# Reading an antibody interface on an Allomuricauda sorting domain, substitution by substitution

The surface this antibody Fv covers is a patch of beta strands and neighbouring loops on a secretion system C-terminal sorting domain-containing protein from Allomuricauda. The sequence shown may be just one domain of that protein.

Target: MKKIYFVLLMALPLFSYGQDLVTVNNEPVQELKGFKMYPNPAYGSEVYITTETNGTKDVKVYDVFGEVVLTKRISTNTLDISRLVPGVYVLQVTERKKTMTRKLVVK

Starting Fv: VH: QVQLVQSGAEVKKPGSSVKVSCKASGGTYTRYAISWVRQAPGQGLEYLGWIKPETGTTKYNEKFKGRVTITADKSTSTAYMELSSLRSEDTAVYYCARLDMNIEEFGVTFYWGQGTMVTVSS VL: DVVMTQSPLSLPVTLGQPASISCRSSQSFPEDFAELYMYWFQQRPGQSPRRLIYKVSTLDSGVPDRFSGSGSGTDFTLKISRVEAEDVGVYYCMQLLQFPWTFGQGTKLEIK

Structure prediction before any mutation:
């Protein structure tokens, strides 16, 4: 089972790691089990990011032009978004080499 | 209200360079890009690149590799596009466009300059 | 590069009749992100482009409700329910998904 999945991932064409919002993950998207991000829309200074594992997470937030506007490593389930102006963002969360991408709306 | 005013039309010889300016006024959004698009006579629209004046970050279309330079001067709210080694196929109207992420519309708002005709002729 | 393919490229229409323009993307727009990254522009003769539709189907301010947009994935459509003389111009779909940002080839709408 694991060997077959690993071979399939390695055989897939790699996409460029540009500032591409949709292709930040240039391999097949691997779901973080139990991923939740709330509140969304966010009206306050924080969002909560939880997974089944609830481990340390590397978070990148991109604006719609593909530029990183926030980078944080969090060991709690709380991301401080107080520096984000109201807008729409793409949030990328990596936990234990698995990555999830979500639209974040800041109001 | 955002307004973009571009420098005037230019006639250039092959092998020379052109530098088009784009002066912005107005606007309340703090994160935006200034981009450059061209349109050859009777043809479609083609991106050259963009700059985020706030950070100086640039992106260039690889089609124009090494020939295009985009800069910005925050103090004068002016962006510049310079195209070097001009060829006859570079004859086009060059537009600047400001791209603002608009929270209320949940999309990118485009503000266009009036266009600058650049004619490359021997 | 993401290629946006429009059809038709030339669209002569009788006044008052409907018009439809197709745009196909070489890459799929993820369902949750098409609304950020898929746009339609109108360019009237001698003018700069104007955003016509954003978020796939939302009309820009001042755009008459005879215009509509729809689509998902790779296939998007712009419709005009009853063409008027002021609609003459070139229509472009555009993706903001991946740089270089690309337009369709353009559809020239003319009154025949």
């Amino acid at each position: 089972m694991k060997k077959i999945y690993f071979v399939l991932l390695m055989a897939l064409p790699l996409f460029s790691y540009g500032q591409d919002l949709v292709t930040v993950n240039n391999e097949p998207v691997q779901e973080l089990k139990g991923f939740k991000m709330y509140p969304n829309p966010a009206y306050g200074s924080e969002v909560y990011i939880t997974t089944e594992t609830n481990g340390t997470k590397d978070v990148k937030v991109y604006d719609v032009f593909g530029e990183v506007v926030l980078t944080k490593r969090i060991s709690t389930n709380t991301l401080d978004i107080s520096r984000l102006v109201p807008g729409v963002y793409v949030l990328q969360v990596t936990e234990r080499k698995k990555t999830m991408t979500r639209k974040l709306v800041v109001k | 209200q955002v307004q973009l005013v571009q420098s005037g039309a230019e006639v250039k010889k092959p092998g020379s360079s052109v530098k088009v300016s784009c002066k912005a006024s107005g606007g309340t959004y703090t994160r935006y890009a200034i981009s450059w698009v061209r349109q050859a006579p009777g043809q479609g629209l083609e991106y050259l690149g963009w700059i985020k004046p706030e950070t100086g970050t640039t992106k260039y279309n690889e089609k124009f590799k090494g020939r295009v330079t985009i800069t910005a001067d925050k103090s004068t709210s002016t962006a510049y596009m310079e195209l070097s080694s001009l060829r006859s196929e570079d004859t086009a109207v060059y537009y600047c466009a400001r791209l603002d992420m608009n929270i209320e519309e949940f999309g990118v708002t485009f503000y266009w300059g009036q266009g600058t005709m650049v004619t490359v002729s021997s | 590069d993401v290629v946006m393919t429009q059809s038709p490229l030339s669209l002569p229409v009788t006044l008052g009749q409907p018009a439809s323009i197709s745009c196909r993307s070489s890459q799929s727009f993820p369902e949750d992100f098409a609304e950020l990254y898929m746009y339609w522009f109108q360019q009237r003769p001698g003018q700069s482009p104007r955003r016509l539709i954003y978020k796939v189907s939302t009309l820009d301010s001042g755009v008459p409700d005879r215009f509509s947009g729809s689509g998902s994935g790779t296939d998007f459509t712009l419709k005009i329910s009853r063409v008027e003389a002021e609609d003459v111009g070139v229509y472009y779909c555009m993706q903001l998904l991946q740089f270089p940002w690309t337009f369709g080839q353009g559809t020239k709408l003319e009154i025949k």

Nothing here is measured in a lab: the structures are computed, and each effect is judged from the predicted interface.

Binder residues carry HC for the heavy chain or LC for the light chain, and all others belong to the target. Numbering runs sequentially along each chain and follows no antibody scheme. Each design is made from, and compared with, the best one so far, called the parent.

## CDR-L1, CDR-H1 and CDR-L3 on the target's valines

The first substitution is L to I at LC position 36, in CDR-L1, where the leucine rests against target V88 and K103. With it in place, the target is predicted to be engaged about as well as by the parent, which stays. The isoleucine keeps both neighbours and adds target V64, so the site seems to accept either branching pattern.

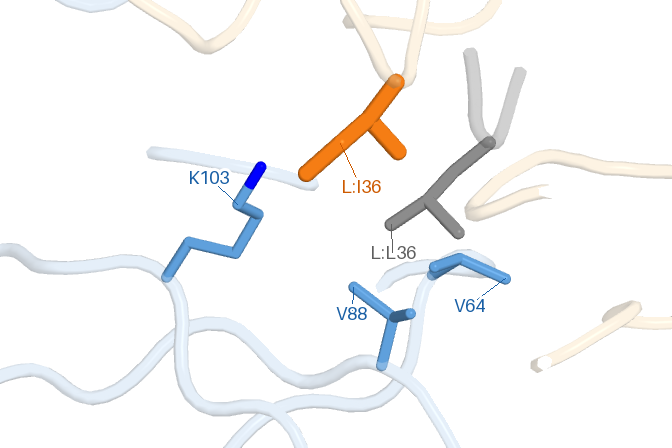
L to I at LC position 36, with the old side chain gray, the new one orange, and target V64, V88 and K103 blue. In every panel, a dashed line is a polar contact in that particular model; the text goes by what most predictions agree on, which may be fewer bonds.

In CDR-H1, T to S at HC position 30 replaces a threonine that only grazes target V85. With serine introduced, the computed affinity holds about steady, and the parent is kept. The serine makes no lasting contact, and the lost methyl group probably contributes little.

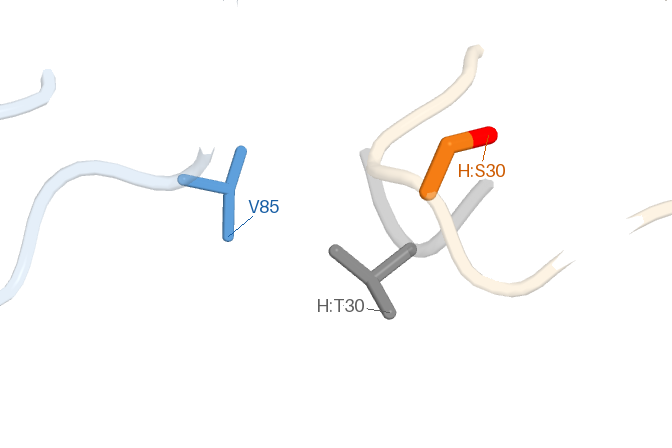
T to S at HC position 30, with target V85.

The next change is L to V at LC position 97, a CDR-L3 residue lying against target V22. The predicted effect on the binder's hold: looser, so leucine stays. The variant cannot be placed on the target with confidence, which leaves no contacts to interpret. Valine may be too short to reach V22, but that is a guess.

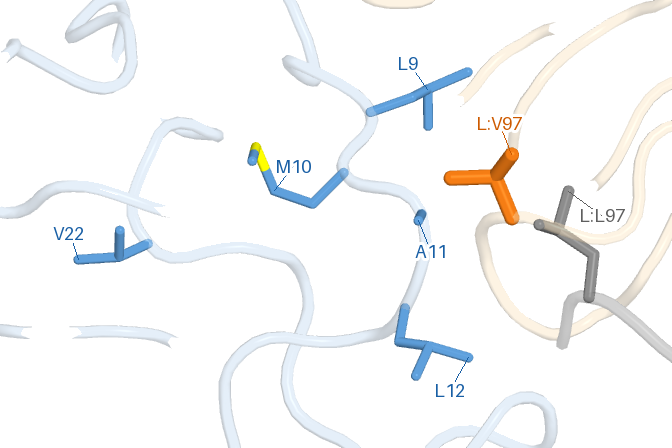
L to V at LC position 97, with target L9, M10, A11, L12 and V22.

Back in CDR-H1, A to V at HC position 33 enlarges a side chain that touches target F65. When this enters the parent, modelled binding improves, and the design becomes the new parent. Valine still meets F65, while the Fv shifts and LC Q98 leaves target D20. The extra methyl groups plausibly fill space beside the aromatic ring.

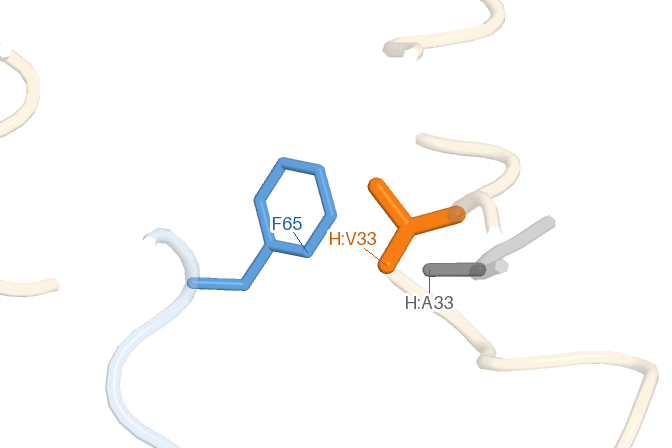
A to V at HC position 33, with target F65.

Q to V at LC position 27 alters a CDR-L1 residue with no consistent target contact. Under this substitution, the interface is expected to become neither stronger nor weaker, and the parent stands. Valine also finds no steady partner, which probably explains the indifference, although the pose moves and LC Q98 reaches target V22.

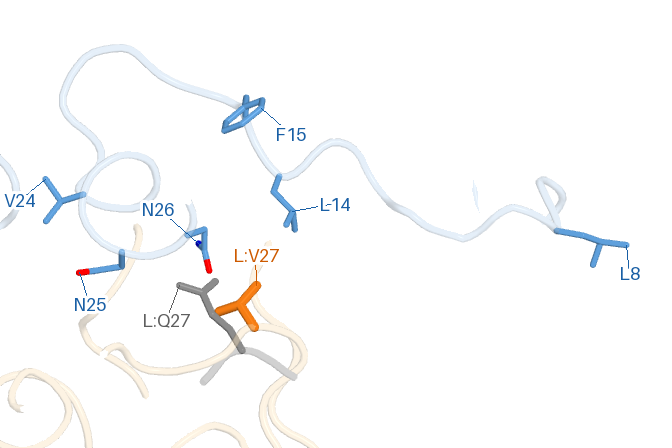
Q to V at LC position 27, with target residues including V24, N25 and N26.

## The CDR3 loops, from target F65 to the strands

L to K at HC position 99 puts a charge in CDR-H3 where leucine sits against target F65. With lysine in place, the target is predicted to be engaged far worse than by the parent, and the substitution is dropped. No reliable pose emerges. A reasonable inference is that lysine pays to shed water beside a hydrophobic ring and gets too little in return.

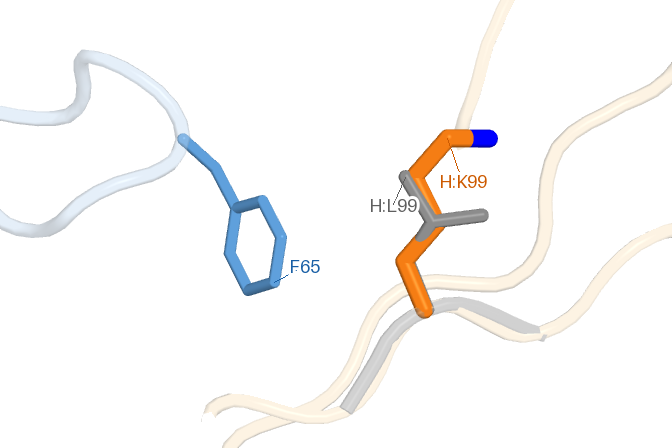
L to K at HC position 99, laid onto the parent's pose, with target F65.

Further along the loop, M to E at HC position 101 replaces a methionine touching target V64 and V88. With glutamate introduced, the predicted affinity rises, and this becomes the parent. HC E101 lies against V64 and G87 and hydrogen bonds to the V88 backbone. The Fv also resettles, letting HC R31 hydrogen bond to target Y89. The likely lesson is that a greasy-looking patch can still offer polar backbone, which a carboxylate satisfies better than methionine.

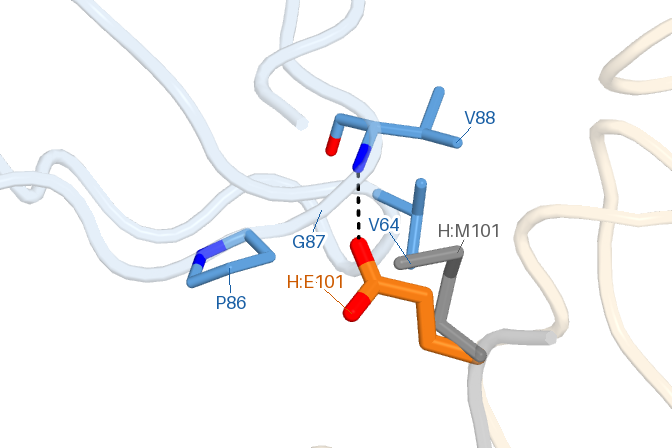
M to E at HC position 101, with target V64, P86, G87 and V88.

The next design pairs E to M at HC position 101 with I to T at HC position 103. The glutamate holds that backbone bond, and the isoleucine covers target P86 and G87. The modelled hold on the target is looser, so neither change is kept. Methionine touches V64, G87 and V88 without the hydrogen bond, and threonine reaches only G87. Undoing the previous gain could account for the result, leaving the threonine's own effect unknown.

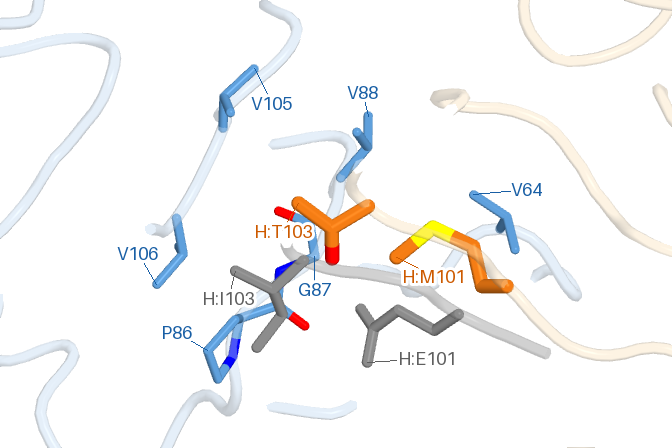
E to M at HC position 101 and I to T at HC position 103, with target residues including V64, P86, G87 and V88.

F to E at HC position 106 exchanges a ring resting on target V105 for an acid. When it is introduced into the parent, predicted binding improves, and the substitution is carried forward. Glutamate keeps the V105 contact and forms a salt bridge with target K103. In the adjusted pose, LC Y37 hydrogen bonds to the target V64 backbone and HC I103 reaches target K107. Charge pairing is the simplest explanation, though these other contacts may contribute.

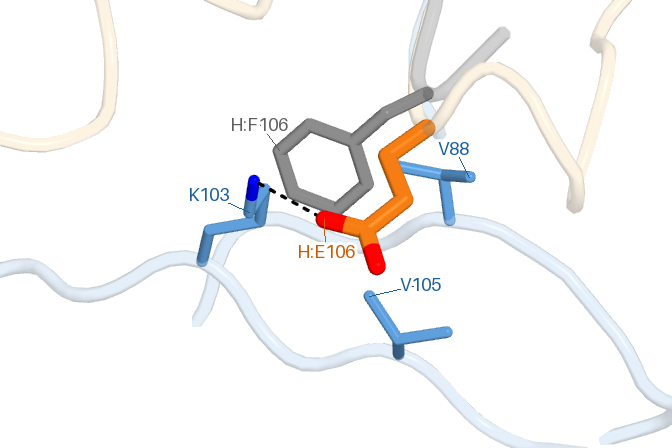
F to E at HC position 106, with target V88, K103 and V105.

Over in CDR-L3, W to S at LC position 101 replaces a tryptophan that leans on target F65. Under this substitution, the interface is expected to weaken, so tryptophan remains. Serine has no stable target contact, and the pose shifts. LC E35 gains a salt bridge to target K103, but that apparently cannot make up for losing a broad nonpolar surface against F65.

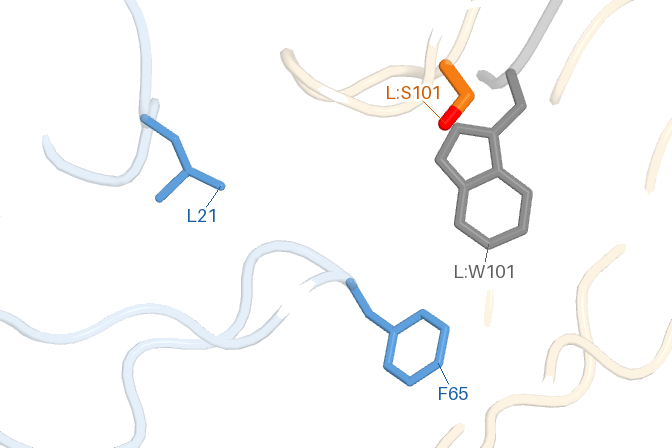
W to S at LC position 101, with target L21 and F65.

## CDR-L1 and CDR-H2 around target K103 and E67

Two CDR-L1 substitutions come together: F to I at LC position 33 and L to I at LC position 36. The phenylalanine spans target V90, T101, R102 and K103, while the leucine touches V64, V88 and K103. With both in place, the target is predicted to be engaged better than by the parent, and both are adopted.

LC I33 gives up K103, LC I36 gives up V64, and LC E35 gains a salt bridge to K103. Perhaps removing the ring frees the lysine to pair with the acid. The position 36 change was neutral alone, which points toward position 33, but that comparison used an earlier parent, so the credit remains uncertain.

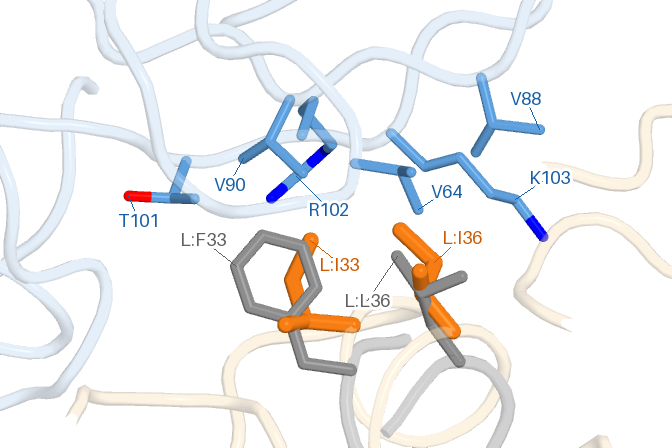
F to I at LC position 33 and L to I at LC position 36, with target V64, V88, V90, T101, R102 and K103.

In CDR-H2, K to N at HC position 59 replaces a lysine that forms a salt bridge with target E67. With asparagine introduced, the computed affinity is essentially steady, and the parent is retained. Asparagine has no persistent partner, while HC K52 picks up target F65. The bridge seems dispensable, as often happens when water competes well for both charges.

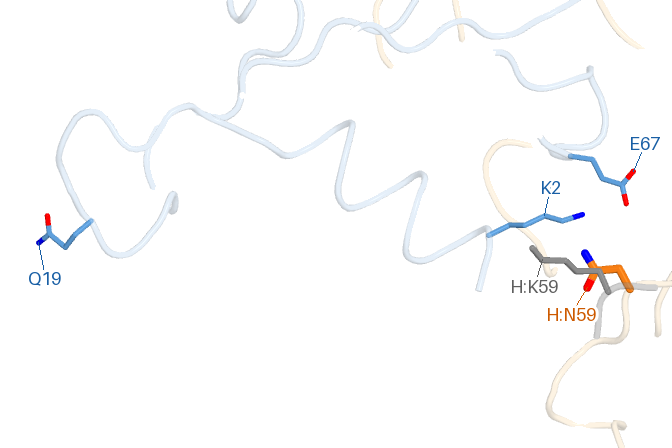
K to N at HC position 59, with target K2, Q19 and E67.

Next come D to Q at LC position 32 and E to Y at LC position 35. Both acids meet target K103, the aspartate by simple contact and the glutamate through a salt bridge. The predicted effect is a looser hold, and the acids stay. Glutamine moves to target R102, tyrosine touches and hydrogen bonds to K103, and LC Y37 loses its backbone bond to target V64. Less negative charge near the lysine is a plausible cause, but the two substitutions cannot be separated.

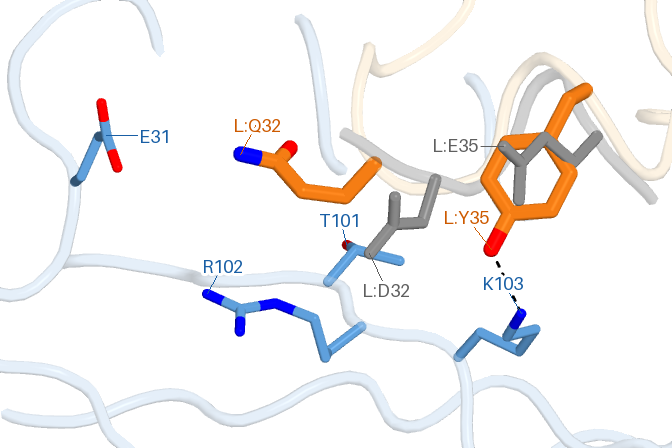
D to Q at LC position 32 and E to Y at LC position 35, with target E31, T101, R102 and K103.

## CDR-H3 and CDR-H1 around target V88 and F65

This design combines E to I at HC position 101 with E to T at HC position 106. The first glutamate bonds to the target V88 backbone, and the second pairs with target K103. When both changes enter the parent, modelled binding is greatly weakened, and they are discarded. Isoleucine touches V64, F65, G87 and V88, but its side chain cannot hydrogen bond. Threonine merely brushes V88, K103 and V105. Added nonpolar contact seems a poor trade for the polar interactions, though each position's share is unknown.

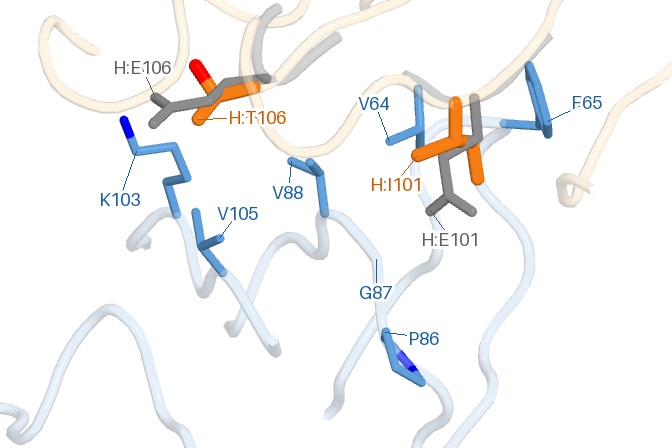
E to I at HC position 101 and E to T at HC position 106, with target residues including V64, F65, V88, K103 and V105.

Another pair is R to N at HC position 31 and E to K at HC position 101, whose original side chains hydrogen bond to target Y89 and the V88 backbone, respectively. Under these substitutions, the interface is expected to become much weaker, so the parent stands. Asparagine scarcely reaches target F65, and lysine lies against V64 and F65 without the backbone bond. The pose shifts, and LC Y37 loses its bond to V64. Lysine's inability to accept a hydrogen bond may matter, but this design alone cannot assign blame.

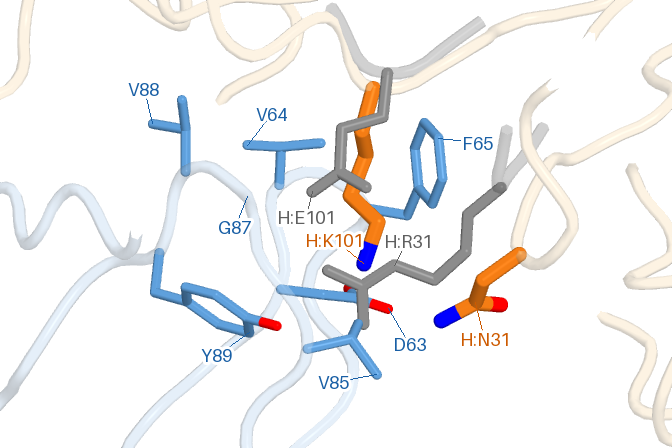
R to N at HC position 31 and E to K at HC position 101, with target residues including V64, F65, V88 and Y89.

R to N at HC position 31 now appears alone, again replacing the arginine on target Y89. With it in place, the target is predicted to be engaged about as well as by the parent, which keeps its arginine. Asparagine hydrogen bonds to target D63 and touches F65, perhaps compensating for Y89. This suggests that the lysine at HC position 101 drives most of the preceding loss.

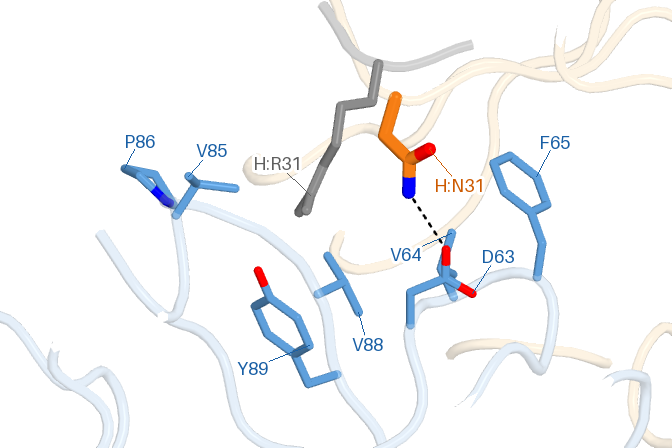
R to N at HC position 31, with target residues including D63, F65 and Y89.

V to L at HC position 33 lengthens a side chain that sits against target F65. With leucine introduced, the predicted affinity falls, and valine is retained. Leucine still touches F65, and HC L99 now does too, so the contacts do not explain the drop. Since valine outranks both alanine and leucine, the site may prefer its intermediate size or beta-branched shape.

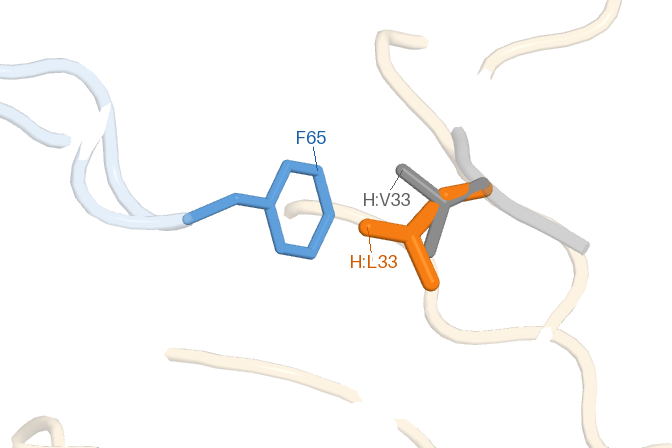
V to L at HC position 33, with target F65.

## The whole interface

The best design overall is the one produced by the paired isoleucine substitutions in CDR-L1. It differs from the start by HC V33, HC E101, HC E106, LC I33 and LC I36. Its predicted binding is far better than the starting design's, and its interface is modelled with confidence.

Final Fv: VH: QVQLVQSGAEVKKPGSSVKVSCKASGGTYTRYVISWVRQAPGQGLEYLGWIKPETGTTKYNEKFKGRVTITADKSTSTAYMELSSLRSEDTAVYYCARLDENIEEEGVTFYWGQGTMVTVSS VL: DVVMTQSPLSLPVTLGQPASISCRSSQSFPEDIAEIYMYWFQQRPGQSPRRLIYKVSTLDSGVPDRFSGSGSGTDFTLKISRVEAEDVGVYYCMQLLQFPWTFGQGTKLEIK

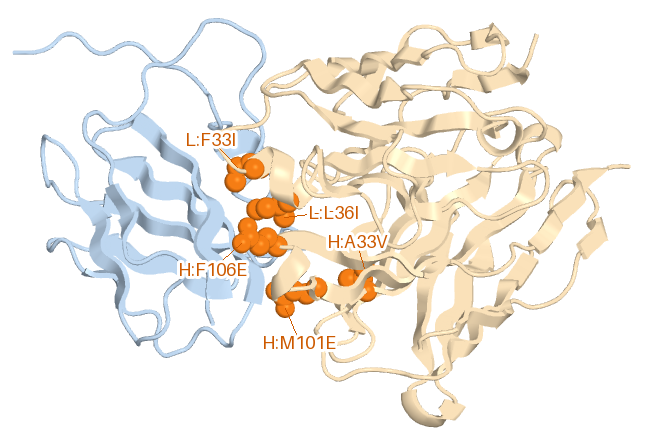
The whole final complex, with the target pale blue, the binder pale orange, and side chains that differ from the start as orange spheres.

The predictions favor a fitted hydrophobic surround for target F65, with valine at HC position 33 and tryptophan at LC position 101. They also prefer leucine to lysine at HC position 99, although that leucine's contact with F65 comes and goes, and leucine to valine at LC position 97 against target V22.

Along the strands, they favor well-placed acids: HC E101 for the target V88 backbone, and HC E106, probably helped by the LC D32 and LC E35 pair, for target K103. Isoleucines at LC positions 33 and 36 together suit the adjacent surface. HC positions 30, 31 and 59 and LC position 27 tolerate the substitutions tried.

What the predictions disfavor is positive charge at HC position 99 or 101, removal of the acids facing the strands, shrinking the CDR-L3 hydrophobic residues, and enlarging HC position 33 from valine to leucine.